# Side-chain recognition between a nanobody and a SpoVT-AbrB domain-containing protein

The target was a SpoVT-AbrB domain-containing protein.

Target sequence: MQKLKEHVGVNGLCIPTQIMEEYGIKEGSSVTVELDRGCIKIFPKEVTPDEIENNALGYLLENVGDAVVIEKPEFCKDKWNVPVLYAEKEVGRLVFSKSGGLISDESSAPREIIERINED

Starting nanobody, numbered sequentially along the chain: EVQLVESGGGQVETGGSLRLSCQASGSISDIRVMAWFRQRPGKEREFVATIAISDGSTTYGSSVKGRFTISRDNAKSTVYLQMNSLKPEDTAVYYCYALQGNDKSWGQGTQVTVSS

All structures and effects on binding described here were computed, and none was measured.

## 1. T58H

The first mutation placed histidine at binder position 58 in CDR2, where threonine only grazed target N54. Predicted binding was essentially unchanged. The histidine found no lasting partner on the target, suggesting that this side chain contributed little to recognition. The starting sequence remained the working design.

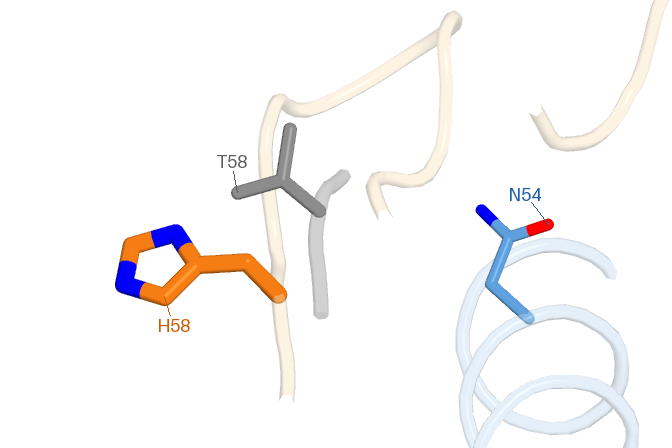
T58H beside target N54, with the old side chain in gray, the new one in orange and the target in blue. Throughout, dashed lines are the polar contacts of just the one model drawn; the text counts only contacts that most of the models share.

## 2. K104Q

Binder K104 in CDR3, which hydrogen-bonded to the backbone of target D66, was changed to glutamine. The mutation was predicted to be tolerated, without a clear benefit. Glutamine bonded to the backbones of target D66 and V68 and rested against V69. Elsewhere, binder T59 met target N54 and binder S62 bonded to target E62, but binder D55 approached the like charge of target D50. The added contacts brought no net gain, and lysine stayed.

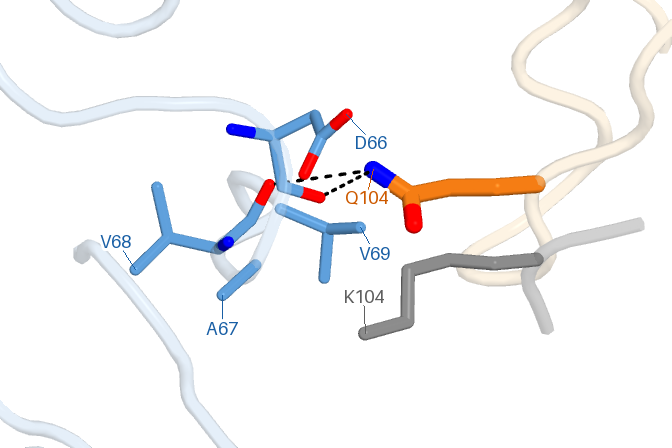
K104Q with target D66, A67, V68 and V69.

## 3. K104T

The same lysine, with its bond to the target D66 backbone, was next replaced by threonine. Predicted binding was much stronger, and the mutant became the working design.

Threonine itself only brushed target V69. Binder F37 now packed against target D66, and binder R32 against target E53, although R32 also neared the positive target K72 and binder N102 lost its packing with target V69. Glutamine had removed the charge too, so charge alone was an unlikely explanation. The short, branched side chain may have let neighboring residues settle more favorably.

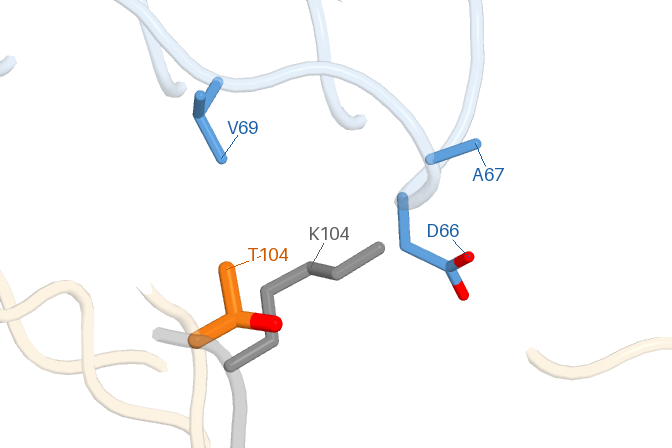
K104T with target D66, A67 and V69.

## 4. N102R

Arginine was introduced at binder N102, a CDR3 residue in glancing contact with target V69, I70 and L85. Predicted binding stayed about level, and the mutation was not adopted. Arginine formed salt bridges with target E71 and E88 and lay against L85, while binder R32 was no longer close to target K72. The contacts did not explain why such complementary chemistry yielded no gain.

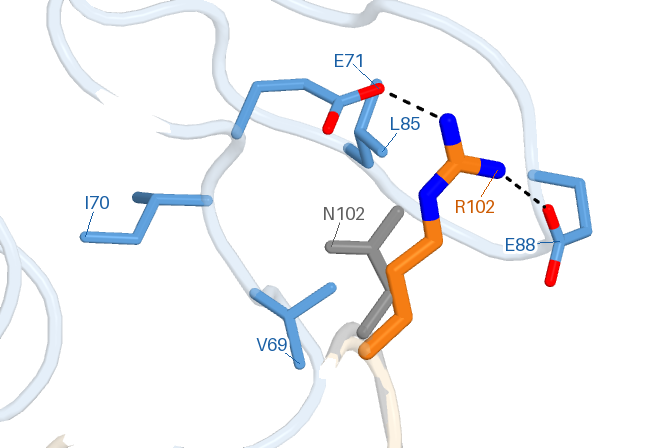
N102R among target V69, I70, E71, L85 and E88.

## 5. Y97L

Binder Y97, at the base of CDR3, rested against L61 on a target helix. Its replacement by leucine was predicted to be severely damaging, and tyrosine was retained. The mutant could not be placed reliably on the target. Leucine is hydrophobic but lacks both the flat ring and the hydroxyl, so nonpolar character alone was apparently insufficient.

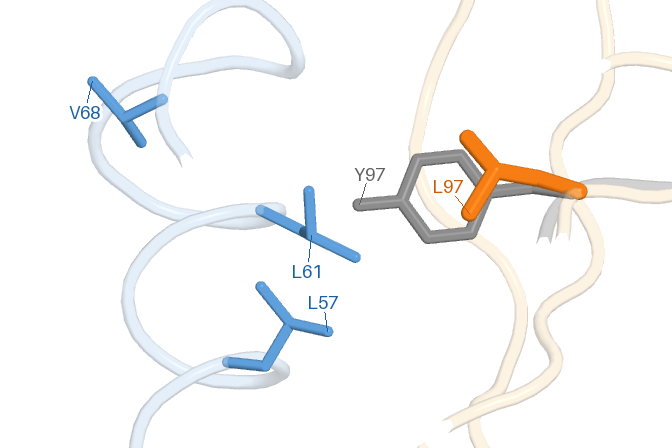
Y97L laid onto the working design's pose, with target L57, L61 and V68.

## 6. T50N

In CDR2, binder T50 hydrogen-bonded to target N54 and was exchanged for asparagine. The exchange was predicted to be tolerated. The new residue made hydrogen bonds involving both the side chain and the backbone of target N54. One small, neutral polar residue could apparently stand in for another, but with no advantage the working design kept threonine.

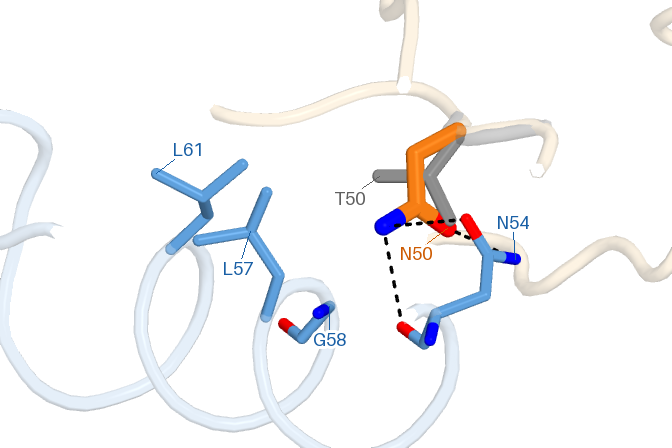
T50N with target N54, L57, G58 and L61.

## 7. L99S

Serine replaced binder L99, a CDR3 residue nestled against target L57 and V69. Predicted binding became much weaker, and no dependable arrangement of the complex emerged. A small polar side chain probably could not cover the hydrophobic surface offered by these two target residues. Leucine remained in place.

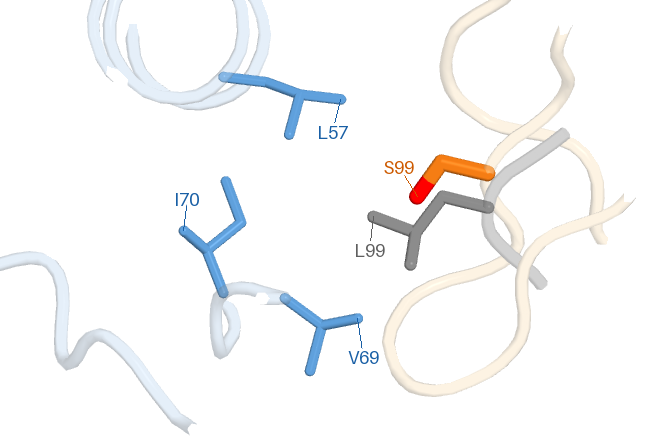
L99S with target L57, V69 and I70.

## 8. T59Y

Binder T59 in CDR2, lying against target N54 and N55, was changed to tyrosine. This mutation was predicted to be advantageous and joined K104T in the working design. The tyrosine reached farther along the helix, packing against target G58 and Y59 and hydrogen-bonding to target E62, while binder S62 lost a bond to that glutamate. Glycine leaves a helix surface open, and the ring probably profited from covering it while bringing a hydroxyl to the nearby carboxylate.

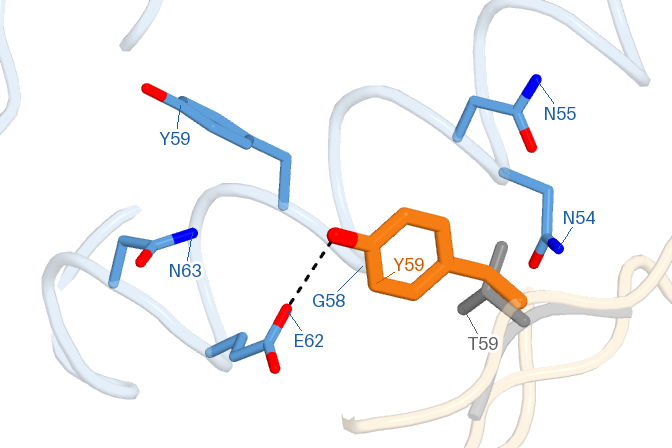
Binder T59Y with target N54, N55, G58, Y59, E62 and N63.

## 9. A52R

Binder A52 in CDR2 sat against target N54 and bonded to it through the backbone. With arginine at this position, predicted binding was far weaker, so alanine was kept. Arginine contacted target D50 and N54 and bonded to the D50 backbone. However, binder R32 lost its packing with target E53 and its bond to the target I70 backbone, and binder R45 lost a salt bridge to target D66. Accommodating the long side chain probably disturbed the wider interface.

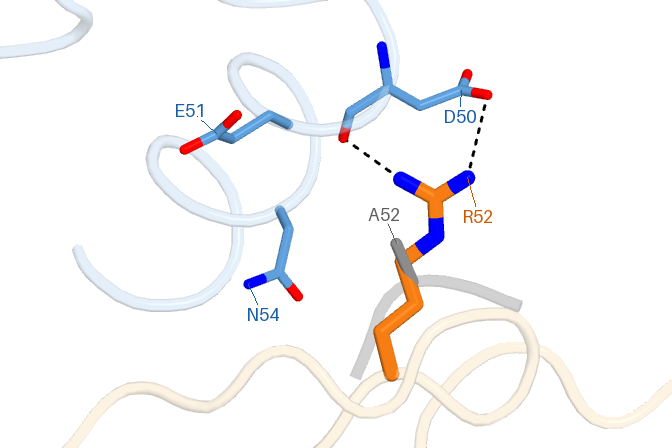
A52R with target D50, E51 and N54.

## 10. T50D

Aspartate was tried in place of binder T50, a hydrogen-bond partner of target N54. It was predicted to be highly damaging and was discarded. The model gave no trustworthy binding orientation. Since the similarly sized asparagine had been tolerated, the likely cause was the negative charge, which would be costly to bury against an already acidic target.

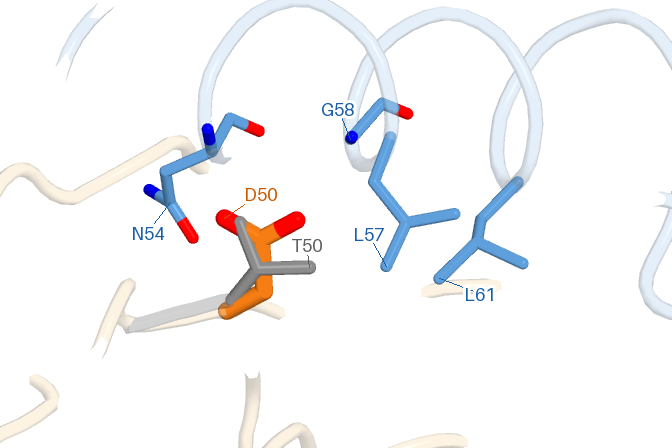
T50D laid onto the working design's pose, with target N54, L57, G58 and L61.

## 11. D55Y

Binder D55 in CDR2 hydrogen-bonded to target T48 and lay near the like charge of target D50. Substituting tyrosine made predicted binding much weaker, and aspartate stayed. The ring leaned on target D50, but the bond to T48 was gone. Any relief of repulsion may have been outweighed by the lost bond or the added bulk.

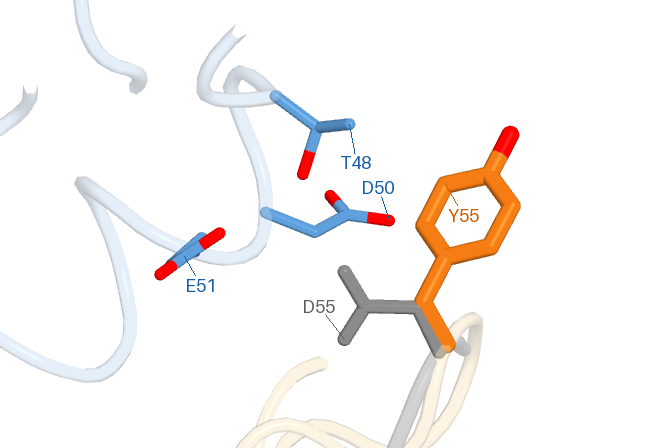
D55Y with target T48, D50 and E51.

## 12. A52L

Leucine was placed at binder position 52, where alanine made close contact and a backbone hydrogen bond with target N54. The mutation was predicted to be very damaging and was set aside. No reliable complex was obtained. A charged and a nonpolar replacement had now fared alike, pointing to a shortage of room beside the target helix.

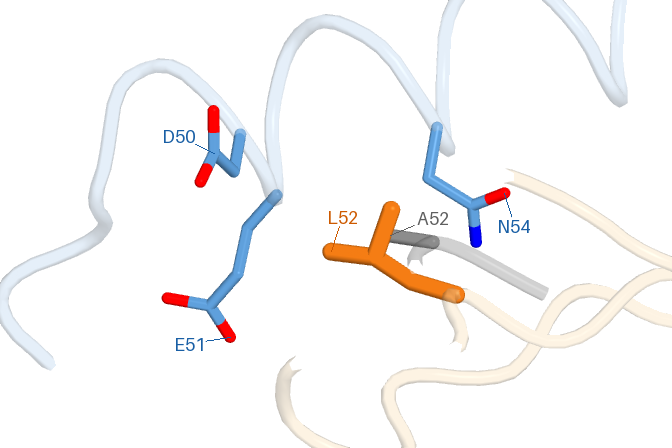
A52L with target D50, E51 and N54.

## 13. R32E

In CDR1, binder R32 lay along target E53, formed a salt bridge with it and bonded to the backbone of target I70. Reversing the charge with glutamate gave far weaker predicted binding, and arginine was retained.

Glutamate held no persistent contact with the target. Also lost were the bridge from binder R45 to target D66, the backbone bond from binder A52 to target N54 and the packing of binder L99 against target V69. The arginine appeared to anchor more than its immediate surroundings.

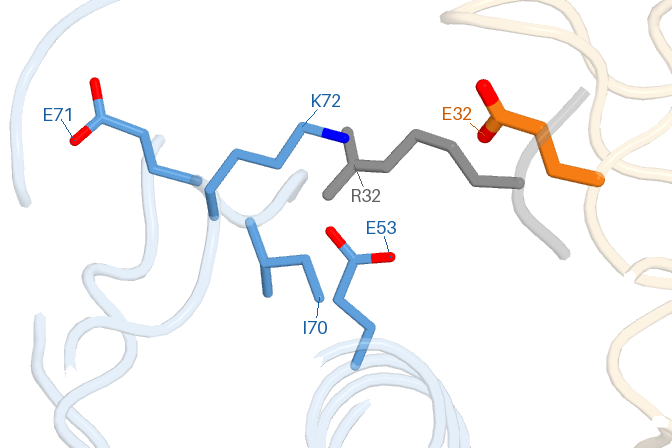
R32E with target E53, I70, E71 and K72.

## 14. D55N

Binder D55, bonded to target T48 and close to target D50, was converted to its neutral amide counterpart, asparagine. Predicted binding was much weaker, and the working design was left alone. Asparagine preserved the bond to target T48 and removed the pairing of like charges, so the contacts did not account for the loss. Neither bulk nor a missing T48 bond could explain both this mutant and D55Y.

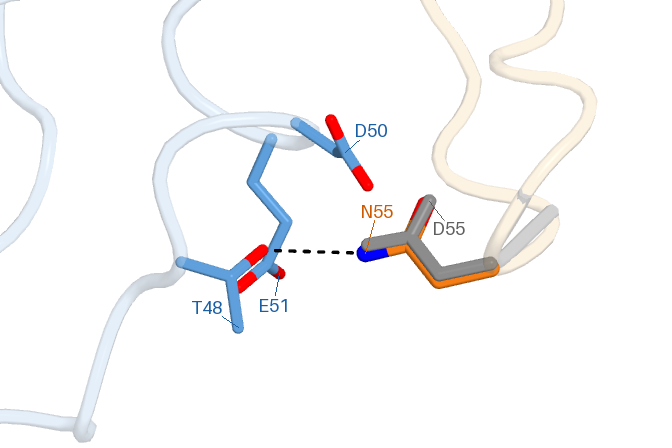
D55N with target T48, D50 and E51.

## 15. R32N

Asparagine next replaced binder R32, the partner of target E53 and the I70 backbone. This mutation was predicted to be severely damaging and was not kept. The shorter residue had no stable target contact, binder R45 and W106 lost their interactions with target D66, and binder L99 no longer packed against target V69. Because a neutral residue was harmful as well as an acidic one, the loss of arginine's reach and positive charge seemed the common cause.

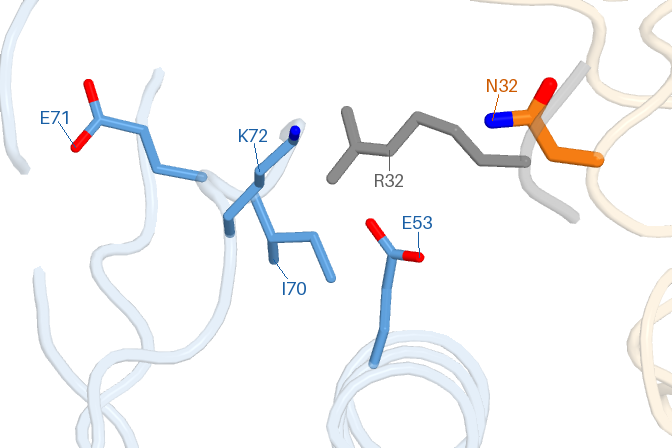
R32N with target E53, I70, E71 and K72.

## 16. Y97F

Changing binder Y97 to phenylalanine removed only the hydroxyl from the ring that touched target L61. Predicted binding was far weaker, so tyrosine again stayed. The ring still met L61, but binder R32, R45 and L99 lost contacts with target I70, D66 and V69, respectively. Together with Y97L, this implicated the hydroxyl. It had no evident partner on the target and may instead have supported the binder's own conformation.

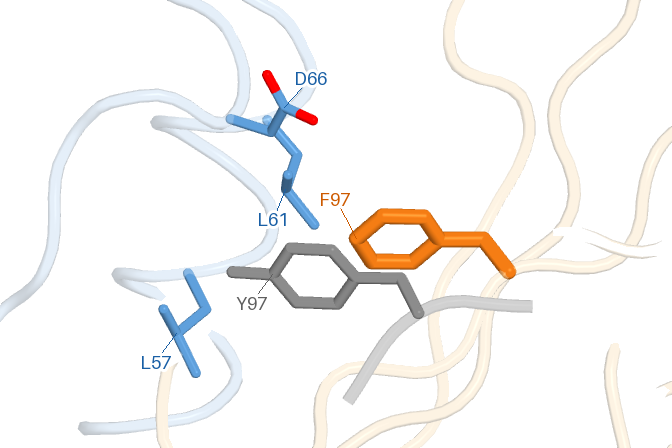
Y97F with target L57, L61 and D66.

## 17. N102R

Binder N102, still only skimming target V69, I70 and L85, was again changed to arginine, now in a design carrying T59Y. Predicted binding was stronger, and the mutation entered the working design.

As before, arginine bridged to target E71 and E88 and packed against L85. This time binder R32 also gained a hydrogen bond to the target E71 backbone. Pairing with the acidic residues probably supplied the benefit. The two backgrounds differed only by T59Y, which may have helped seat the binder, although the contacts did not establish how.

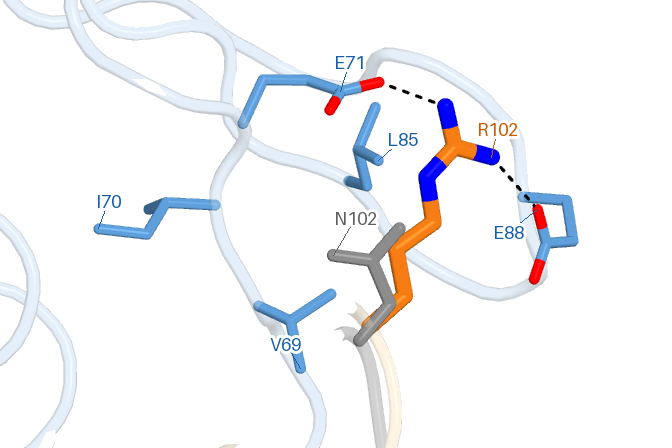
N102R with target V69, I70, E71, L85 and E88.

## 18. D55S

Serine was substituted for binder D55, which bonded to target T48 beside the negative target D50. The mutation was predicted to be tolerated, but offered no improvement and was not carried forward. Serine bonded to target D50 through both side chain and backbone, while binder S54 lost its own bond to that residue, perhaps an even trade. A negative charge was thus apparently dispensable at position 55.

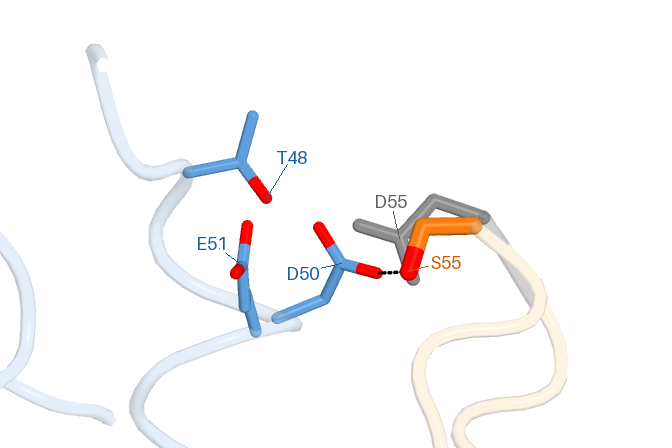
D55S with target T48, D50 and E51.

## 19. L99F

Binder L99, in contact with target L57 and V69, was enlarged to phenylalanine. Predicted binding was about the same, and leucine was kept. The ring retained both partners and added target I70. Meanwhile, binder R32 lost its bonds to the target I70 and E71 backbones, and binder F37 lost contact with target D66. The wider hydrophobic coverage may have been offset by these losses.

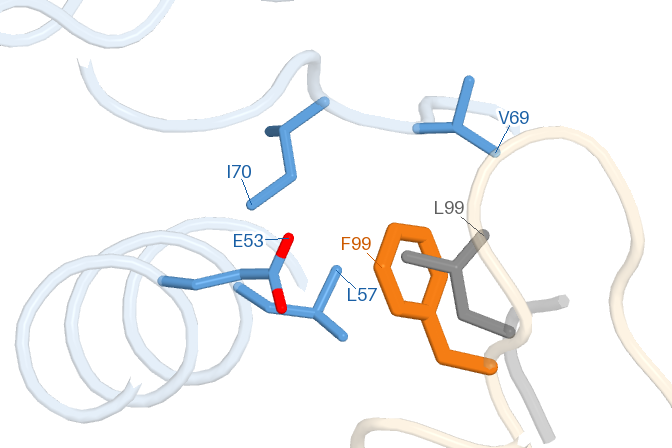
L99F with target E53, L57, V69 and I70.

## What the target wanted from a binder

The best design was T59Y/N102R/K104T. Its predicted binding was much stronger than that of the starting nanobody, and its interface was modelled with confidence.

Final sequence: EVQLVESGGGQVETGGSLRLSCQASGSISDIRVMAWFRQRPGKEREFVATIAISDGSTYYGSSVKGRFTISRDNAKSTVYLQMNSLKPEDTAVYYCYALQGRDTSWGQGTQVTVSS

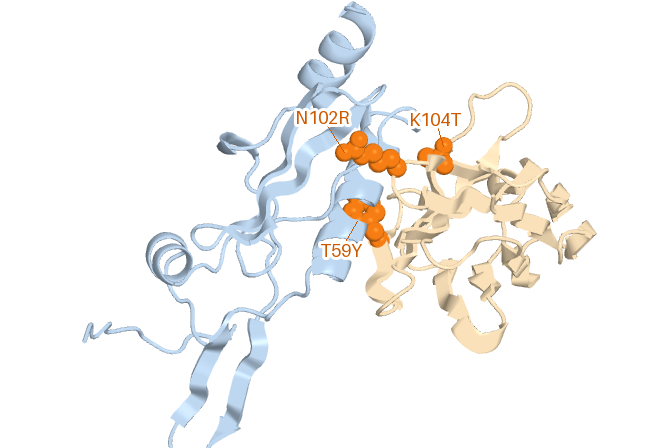
The whole final complex, with the target in pale blue, the binder in pale orange and the T59Y/N102R/K104T side chains as orange spheres.

The predictions favored hydrophobic cover for target L57, L61 and V69, supplied by binder V33, F37, F47, Y97 and L99. Position 99 accepted leucine or phenylalanine, whereas neither could replace tyrosine at 97. Tyrosine at binder position 59 extended the packing over target G58 and added a hydrogen bond to target E62.

Around this center, the favored design met acidic residues with arginines: binder R32 paired with target E53, binder R45 with target D66, and binder R102 with target E71 and E88. The last of these helped only once T59Y was present. Elsewhere the predictions preferred compact binder residues, with alanine at 52 and neutral threonine or asparagine at 50 facing target N54, aspartate or serine at 55, and threonine at 104.

The predictions argued against bulk at binder position 52, negative charge at 50, serine at 99, tyrosine or asparagine at 55, and removal of R32 or the Y97 hydroxyl. Additional local contacts were a poor guide by themselves, especially when established contacts elsewhere were lost.